# Editing a nanobody against a nucleoside phosphorylase domain-containing protein

The target is a nucleoside phosphorylase domain-containing protein from Acetobacteraceae: MTGHLGLSGLGVVVGLKAEAKLARRLFPAALVGISGATRAGADRAVSGLVAQGATRLLSFGLAAGLDPALHPGDLLVPDAILVDGRHLATDPSLRSLLGPGATGPLLHSDVLVASSAAKADLLARTGCRSLDMESGPVALAAEAAGLPFAVLRAVCDPAERTLPPAACIALQPDGTLQIVNLSRSILRQPSQIAALLALGRDASRAKTALLKSRTGSLDY

Starting nanobody, numbered sequentially: QVQLVESGGGLVQAGDSLRLSCAASGLTSFIVQMGWFRQAPGREREFVASIITSDGDTYGTDSVKGRFAISRDNAKNTMYLQMNSLKPEDTAVYYCAANLFFTVFDDYVYWGQGTQVTVSS

In silico complex, binder last:
Amino acid sequence: MTGHLGLSGLGVVVGLKAEAKLARRLFPAALVGISGATRAGADRAVSGLVAQGATRLLSFGLAAGLDPALHPGDLLVPDAILVDGRHLATDPSLRSLLGPGATGPLLHSDVLVASSAAKADLLARTGCRSLDMESGPVALAAEAAGLPFAVLRAVCDPAERTLPPAACIALQPDGTLQIVNLSRSILRQPSQIAALLALGRDASRAKTALLKSRTGSLDY
Amino acid sequence: QVQLVESGGGLVQAGDSLRLSCAASGLTSFIVQMGWFRQAPGREREFVASIITSDGDTYGTDSVKGRFAISRDNAKNTMYLQMNSLKPEDTAVYYCAANLFFTVFDDYVYWGQGTQVTVSS
Repeated sequence: MTGHLGLSGLGVVVGLKAEAKLARRLFPAALVGISGATRAGADRAVSGLVAQGATRLLSFGLAAGLDPALHPGDLLVPDAILVDGRHLATDPSLRSLLGPGATGPLLHSDVLVASSAAKADLLARTGCRSLDMESGPVALAAEAAGLPFAVLRAVCDPAERTLPPAACIALQPDGTLQIVNLSRSILRQPSQIAALLALGRDASRAKTALLKSRTGSLDY
Repeated sequence: QVQLVESGGGLVQAGDSLRLSCAASGLTSFIVQMGWFRQAPGREREFVASIITSDGDTYGTDSVKGRFAISRDNAKNTMYLQMNSLKPEDTAVYYCAANLFFTVFDDYVYWGQGTQVTVSS
């Protein structure tokens, strides 16, 4: 295994098991912790990573865009996280090692923000260009541990999208796919299928952009 | 439900080409991402290449870049892996994989049974 000397001691926090597999492909030398997208889970994941010798922390995964200039597949390397009314700065040295990506603050939300109108309102109120449900607690835990912290994410849900009801069901943090409830929602309102396909394709775009970001190659 | 069936494997010599096919059936209009994986004896299954169904955007791992090309025929619901300049280290069982829009936030969920590719020196 080829070591990435500039990313020595990296602990990567992800919300889900699938994100951990992706993180291990991109950061093969890093330690990986899974938060389950909860505040208590983030505390446990960071504590575990610190106990294993992590000296720098990364929140990794997907995000929503609040800024209409952000498109699916755009990489995000925020300069700050807004959580609990506080702006927590990310580490500039760690950001520079992550490569190019959109800067500007990322908003932590404890709840799913589904409507384009709510996203526009959050942009106007907070100035945050992007949003996720996971980086805030990791940033707080990193601050408490006195460790450098950064975020690498890709946009999967652009600012102009209003999530259909089935996406809100599928995106609930419960650890299992709710196929029955998802199927019922689609049968009740089949018009949402096009939006669900577009969201799924945008999620695939975002995951591909993350994979491309660490190989140094974007051409095919 | 989606079923994936690979074909096109076989025994070839180093430097030869092969084209693998993966035919998808079932809820194929819901497929948002497809990929190829391979597993050599005694090794873990590794990612080879992927394609996004809507715009054909592709990604391939460094070890096959420039030699393998992934493509998809949406009308036939078939994905292809064109493998050129084959090397003995490409010997593996090749698997087709897919996600639907509601499984895309997980790892690949739907898998074929695999097709053997053997490259003799």

All structures and effects on binding are computed predictions, not measurements.

## 1. What does L100->G do in CDR3?

Prediction: Computed binding goes down. Neither residue steadily touches the target, but binder V104 loses its backbone hydrogen bond to target K207. Glycine may make the loop too flexible.

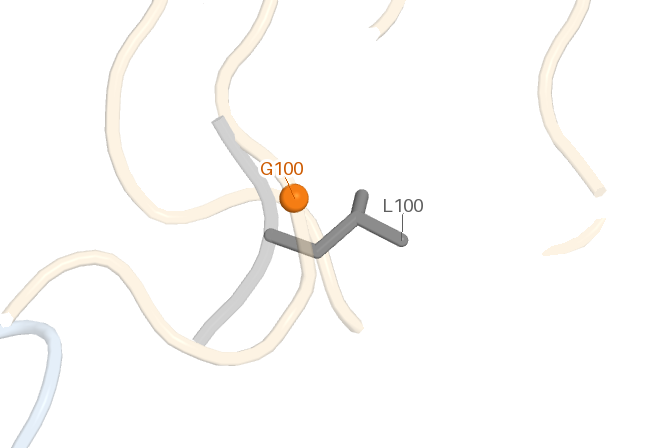
L100->G, with the old side chain gray and the new orange; target residues, blue in close-ups, are too distant to appear. Each close-up shows one of several predicted models, with close polar atoms joined by dashes; the text goes by what most predictions agree on, which may be fewer bonds.

## 2. How do D55->S and T58->V fare together in CDR2?

Prediction: The modelled interface deteriorates sharply, leaving no reliable placement. Serine cannot replace binder D55's salt bridge to target R205, while binder T58 only grazed target K212. The lost charge may matter, but neither edit is tested alone.

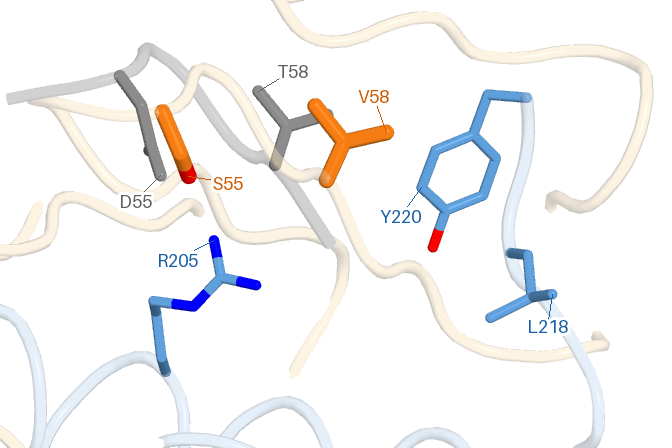
D55->S and T58->V, with target R205, L218 and Y220.

## 3. What follows from V32->L in CDR1?

Prediction: Computed binding drops steeply, and the docking becomes uncertain. Binder V32 rests against target G200 and R201. Glycine exposes the helix backbone, allowing a close approach that the longer leucine may obstruct.

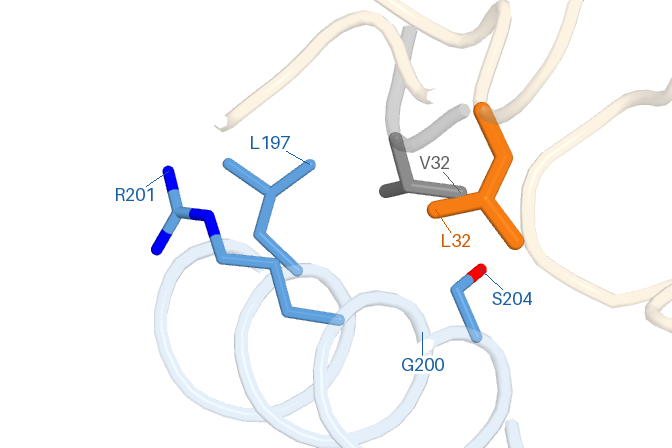
V32->L, with target L197, G200, R201 and S204.

## 4. What about V32->Y?

Prediction: This edit is expected to reduce affinity greatly. No dependable arrangement emerges, plausibly because an aromatic ring overfills valine's space beside target G200.

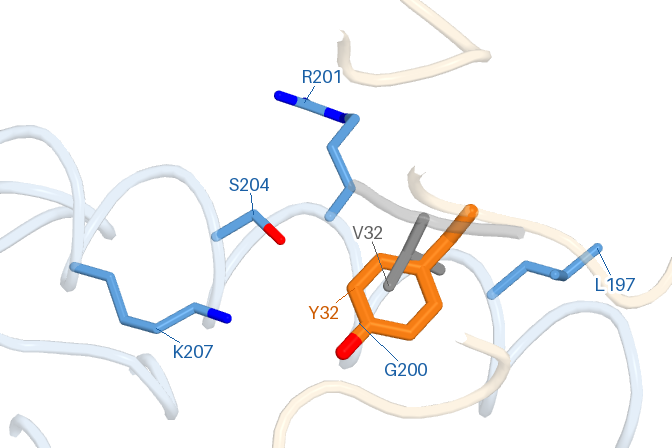
V32->Y, with target L197, G200, R201, S204 and K207.

## 5. And V32->W?

Prediction: The modelled interface deteriorates badly, again without a settled position. Every larger residue tried here fares poorly, suggesting a size limit against target G200 and R201. The parent sequence keeps valine.

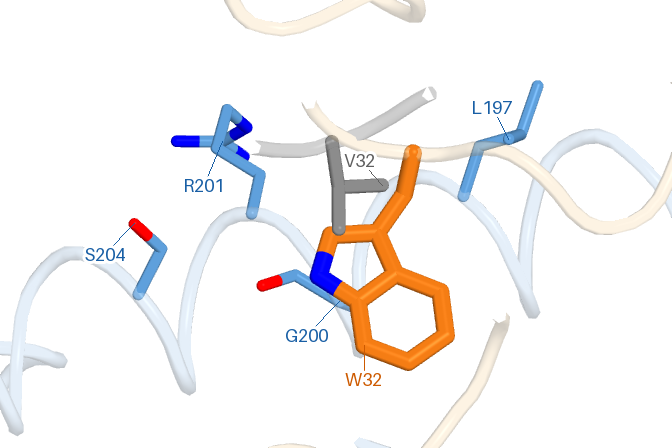
V32->W, with target L197, G200, R201 and S204.

## 6. What is the effect of Q33->P in CDR1?

Prediction: Computed binding falls heavily, with no trustworthy complex. Binder Q33 touches and hydrogen-bonds to target S204. Proline's side chain cannot form that bond, and it also constrains the backbone.

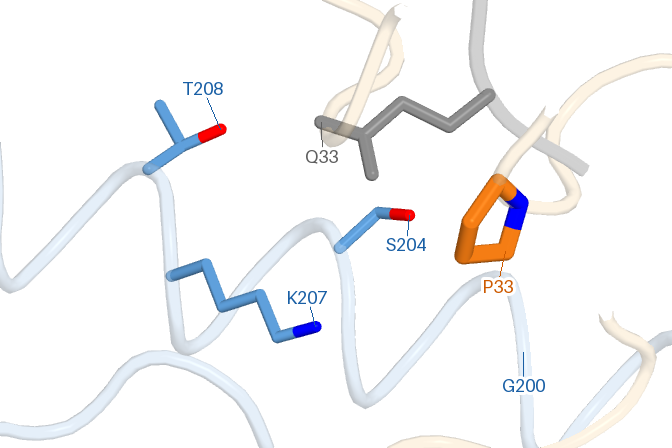
Q33->P, with target G200, S204, K207 and T208.

## 7. How does Q33->Y compare?

Prediction: A large loss of affinity is expected, and the binder's placement is unresolved. Tyrosine can hydrogen-bond, but its rigid ring probably fits poorly where flexible glutamine reaches target S204.

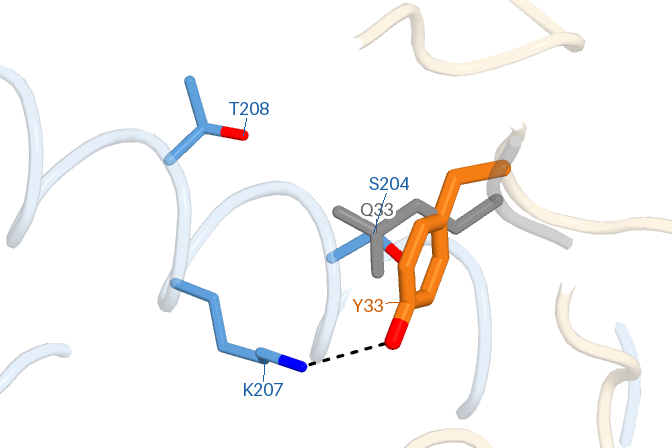
Q33->Y, with target S204, K207 and T208.

## 8. What happens with F30->I in CDR1?

Prediction: The modelled interface deteriorates severely, yielding no credible docking. Binder F30 lies against target I193 and L197. Isoleucine is also hydrophobic, so the ring's reach or shape seems to matter.

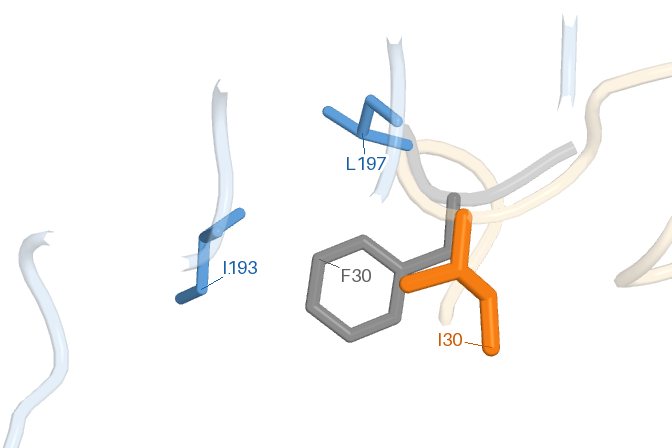
F30->I, overlaid on the parent sequence's pose, with target I193 and L197.

## 9. What does Q33->E bring?

Prediction: Computed binding goes up. Glutamate, similar in shape to glutamine, keeps the hydrogen bond to target S204 and adds a salt bridge to target K207. That pairing apparently outweighs binder F105's lost contacts with target L171 and A203. This variant becomes the parent sequence.

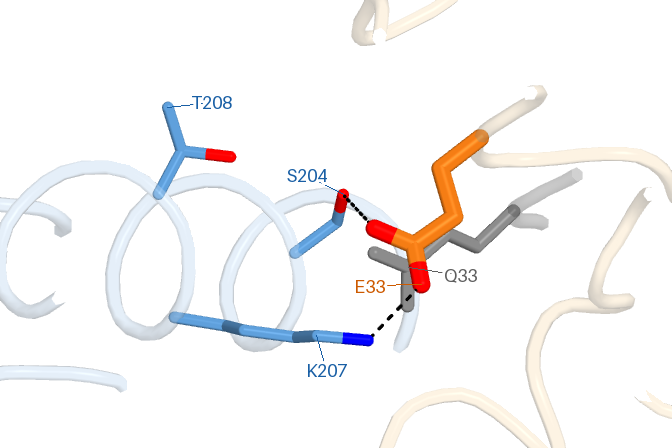
Q33->E, with target S204, K207 and T208.

## 10. How do I52->M in CDR2 and D107->W in CDR3 combine?

Prediction: The pair is expected to reduce affinity. Binder residue 52 trades target R205 and T208 for S204. The tryptophan touches target K21 and L211 but forfeits aspartate's salt bridge to K21. The binder shifts, breaking its S54 hydrogen bond to target R205 and its D57 salt bridge to target K212. These polar losses may explain the decline, though neither edit can be singled out.

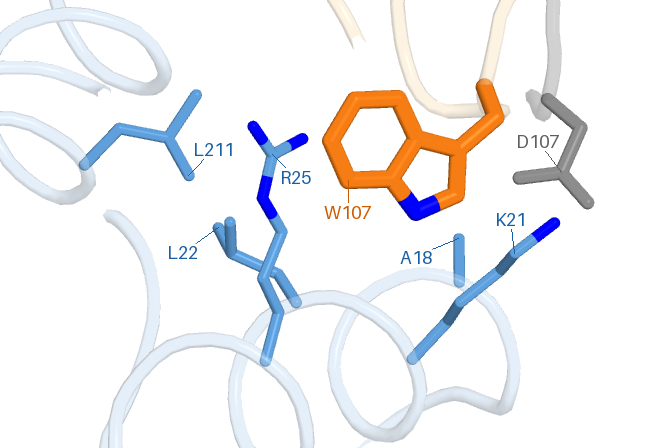
D107->W, with target A18, K21, L22, R25 and L211.

## 11. What comes of F101->Q in CDR3?

Prediction: Computed binding plunges, and no convincing complex forms. Binder F101 covers target L196 and L197, a greasy patch that a polar amide probably suits poorly.

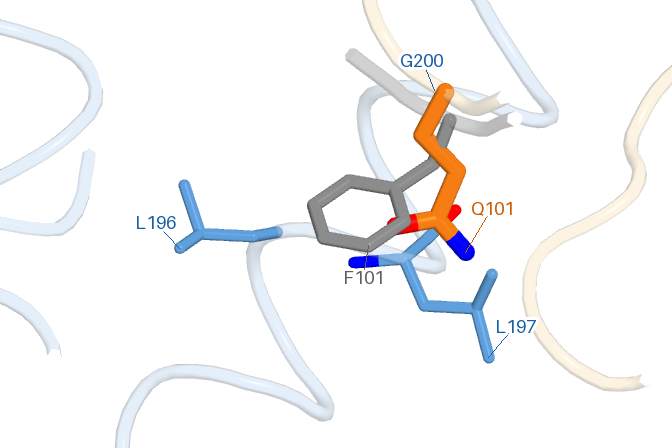
F101->Q, overlaid on the parent sequence's pose, with target L196, L197 and G200.

## 12. Does F102->Y in CDR3 change anything?

Prediction: The modelled interface improves, and the edit joins the parent sequence. Neither ring holds a steady target contact here. Elsewhere, binder D57 and I70 gain contacts with target K212 and L218 respectively, while binder E33 loses its hydrogen bond to target S204. The contacts do not clearly explain the gain.

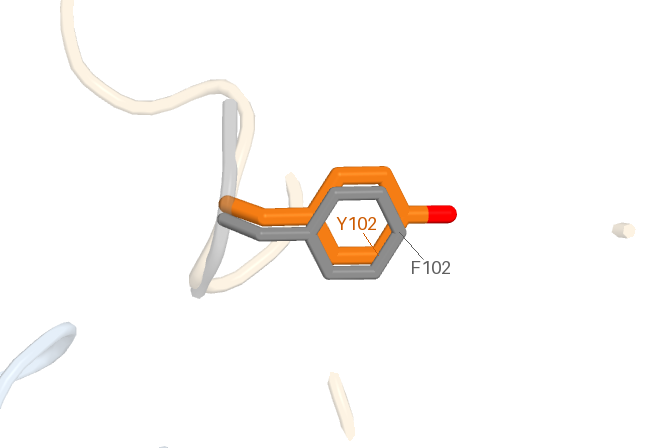
F102->Y, with no target residue near enough to draw.

## 13. Where do F105->W and D106->E in CDR3 lead?

Prediction: Together they are expected to enhance affinity, and both are carried forward. Binder F105 touched target A18, L22, L62 and K207; with the binder repositioned, W105 nestles among target L62, L171, L199 and A203. Binder E106 brushes target A18 and K207, whereas D106 had no lasting contact. Binder E33 regains its hydrogen bond to target S204. The larger ring may fill a hydrophobic pocket better, but its contribution is not isolated.

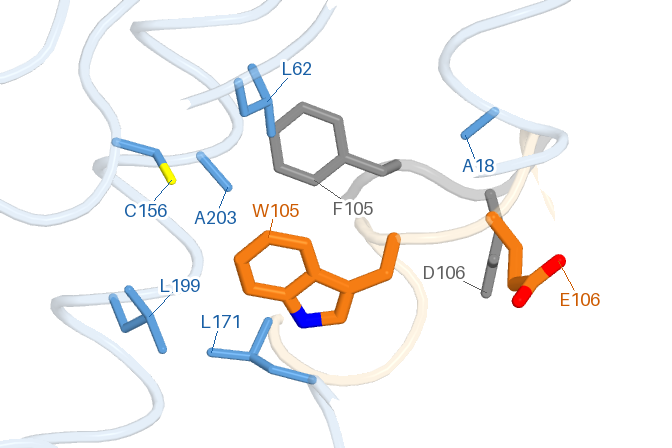
F105->W and D106->E, with the old binder overlaid on the new pose, beside target A18, L62, L171, L199 and A203.

## 14. What does F101->L do?

Prediction: Computed binding goes down markedly. Leucine still meets target L196 and L197, but binder V32 loses its backbone hydrogen bond to target S204, and binder V104 its packing against target K207. Given glutamine's result too, the aromatic ring may help seat the neighbouring loops.

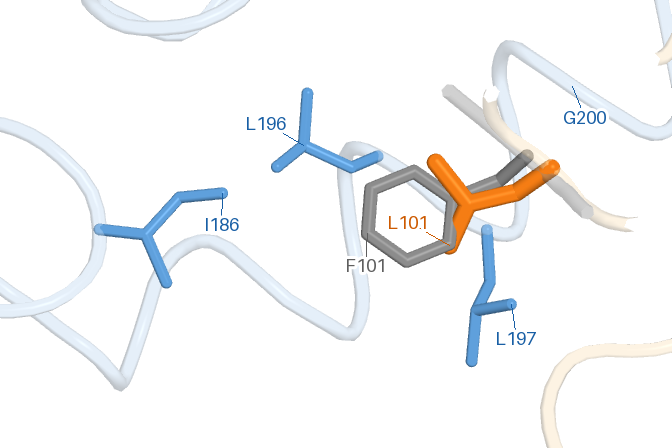
F101->L, with target I186, L196, L197 and G200.

## 15. How do D57->N and Y59->E play out in CDR2?

Prediction: The modelled interface deteriorates substantially. Binder residue 57 gives up its salt bridge to target K212 and merely skims target R205. Binder E59 takes over that bridge and touches target T208, but lacks tyrosine's contact with target L211. The binder shifts, separating its F30 from target I193 and its V32 from target S204. Relocating the charge apparently does not compensate, though the edits' separate effects are unknown.

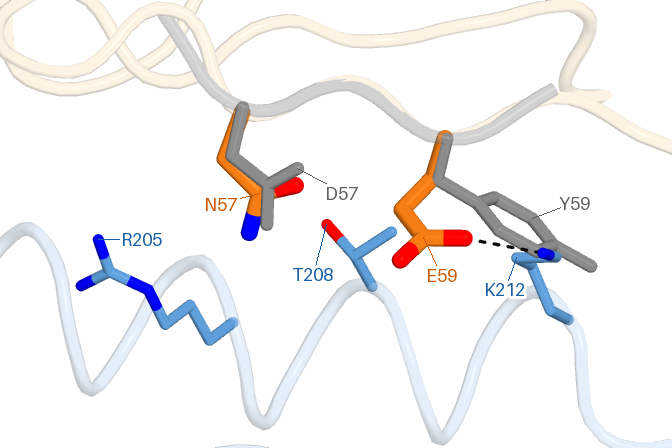
D57->N and Y59->E, with the old binder overlaid on the new pose, beside target R205, T208 and K212.

## Which design comes out best?

Variant 13, carrying Q33->E, F102->Y, F105->W and D106->E, has a confidently modelled interface and far better predicted binding than the start.

Its sequence: QVQLVESGGGLVQAGDSLRLSCAASGLTSFIVEMGWFRQAPGREREFVASIITSDGDTYGTDSVKGRFAISRDNAKNTMYLQMNSLKPEDTAVYYCAANLFYTVWEDYVYWGQGTQVTVSS

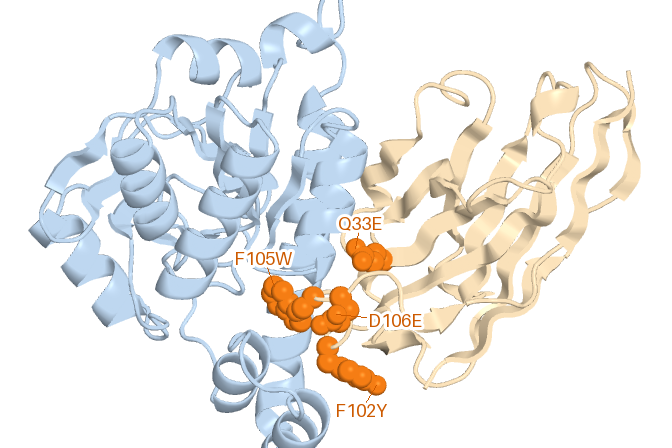
The final complex, with the target pale blue, the binder pale orange and the changed side chains as orange spheres.

## What does this target want from a binder?

The predictions favor aromatic residues on its hydrophobic patches: binder F30 at target I193, binder F101 at target L196 and L197, and binder W105 among target L62, L171, L199 and A203. Binder Y102 reaches target L182 in the final model, and binder Y59 covers target L211.

Along the target helix running through G200 and S204, they favor a compact V32 on the binder, with its V104 backbone hydrogen-bonded to target K207. Acidic side chains complement the basic surface: binder E33 pairs with target K207, binder D57 with target K212, and binder D107 with target R25 beside K21.

On the binder, the predictions argue against enlarging V32, placing proline or tyrosine at 33, putting glycine at 100, or removing the rings at 30 and 101. Losing the acids at 55, 57 or 107 also looks unfavorable, although each is tested only alongside another edit.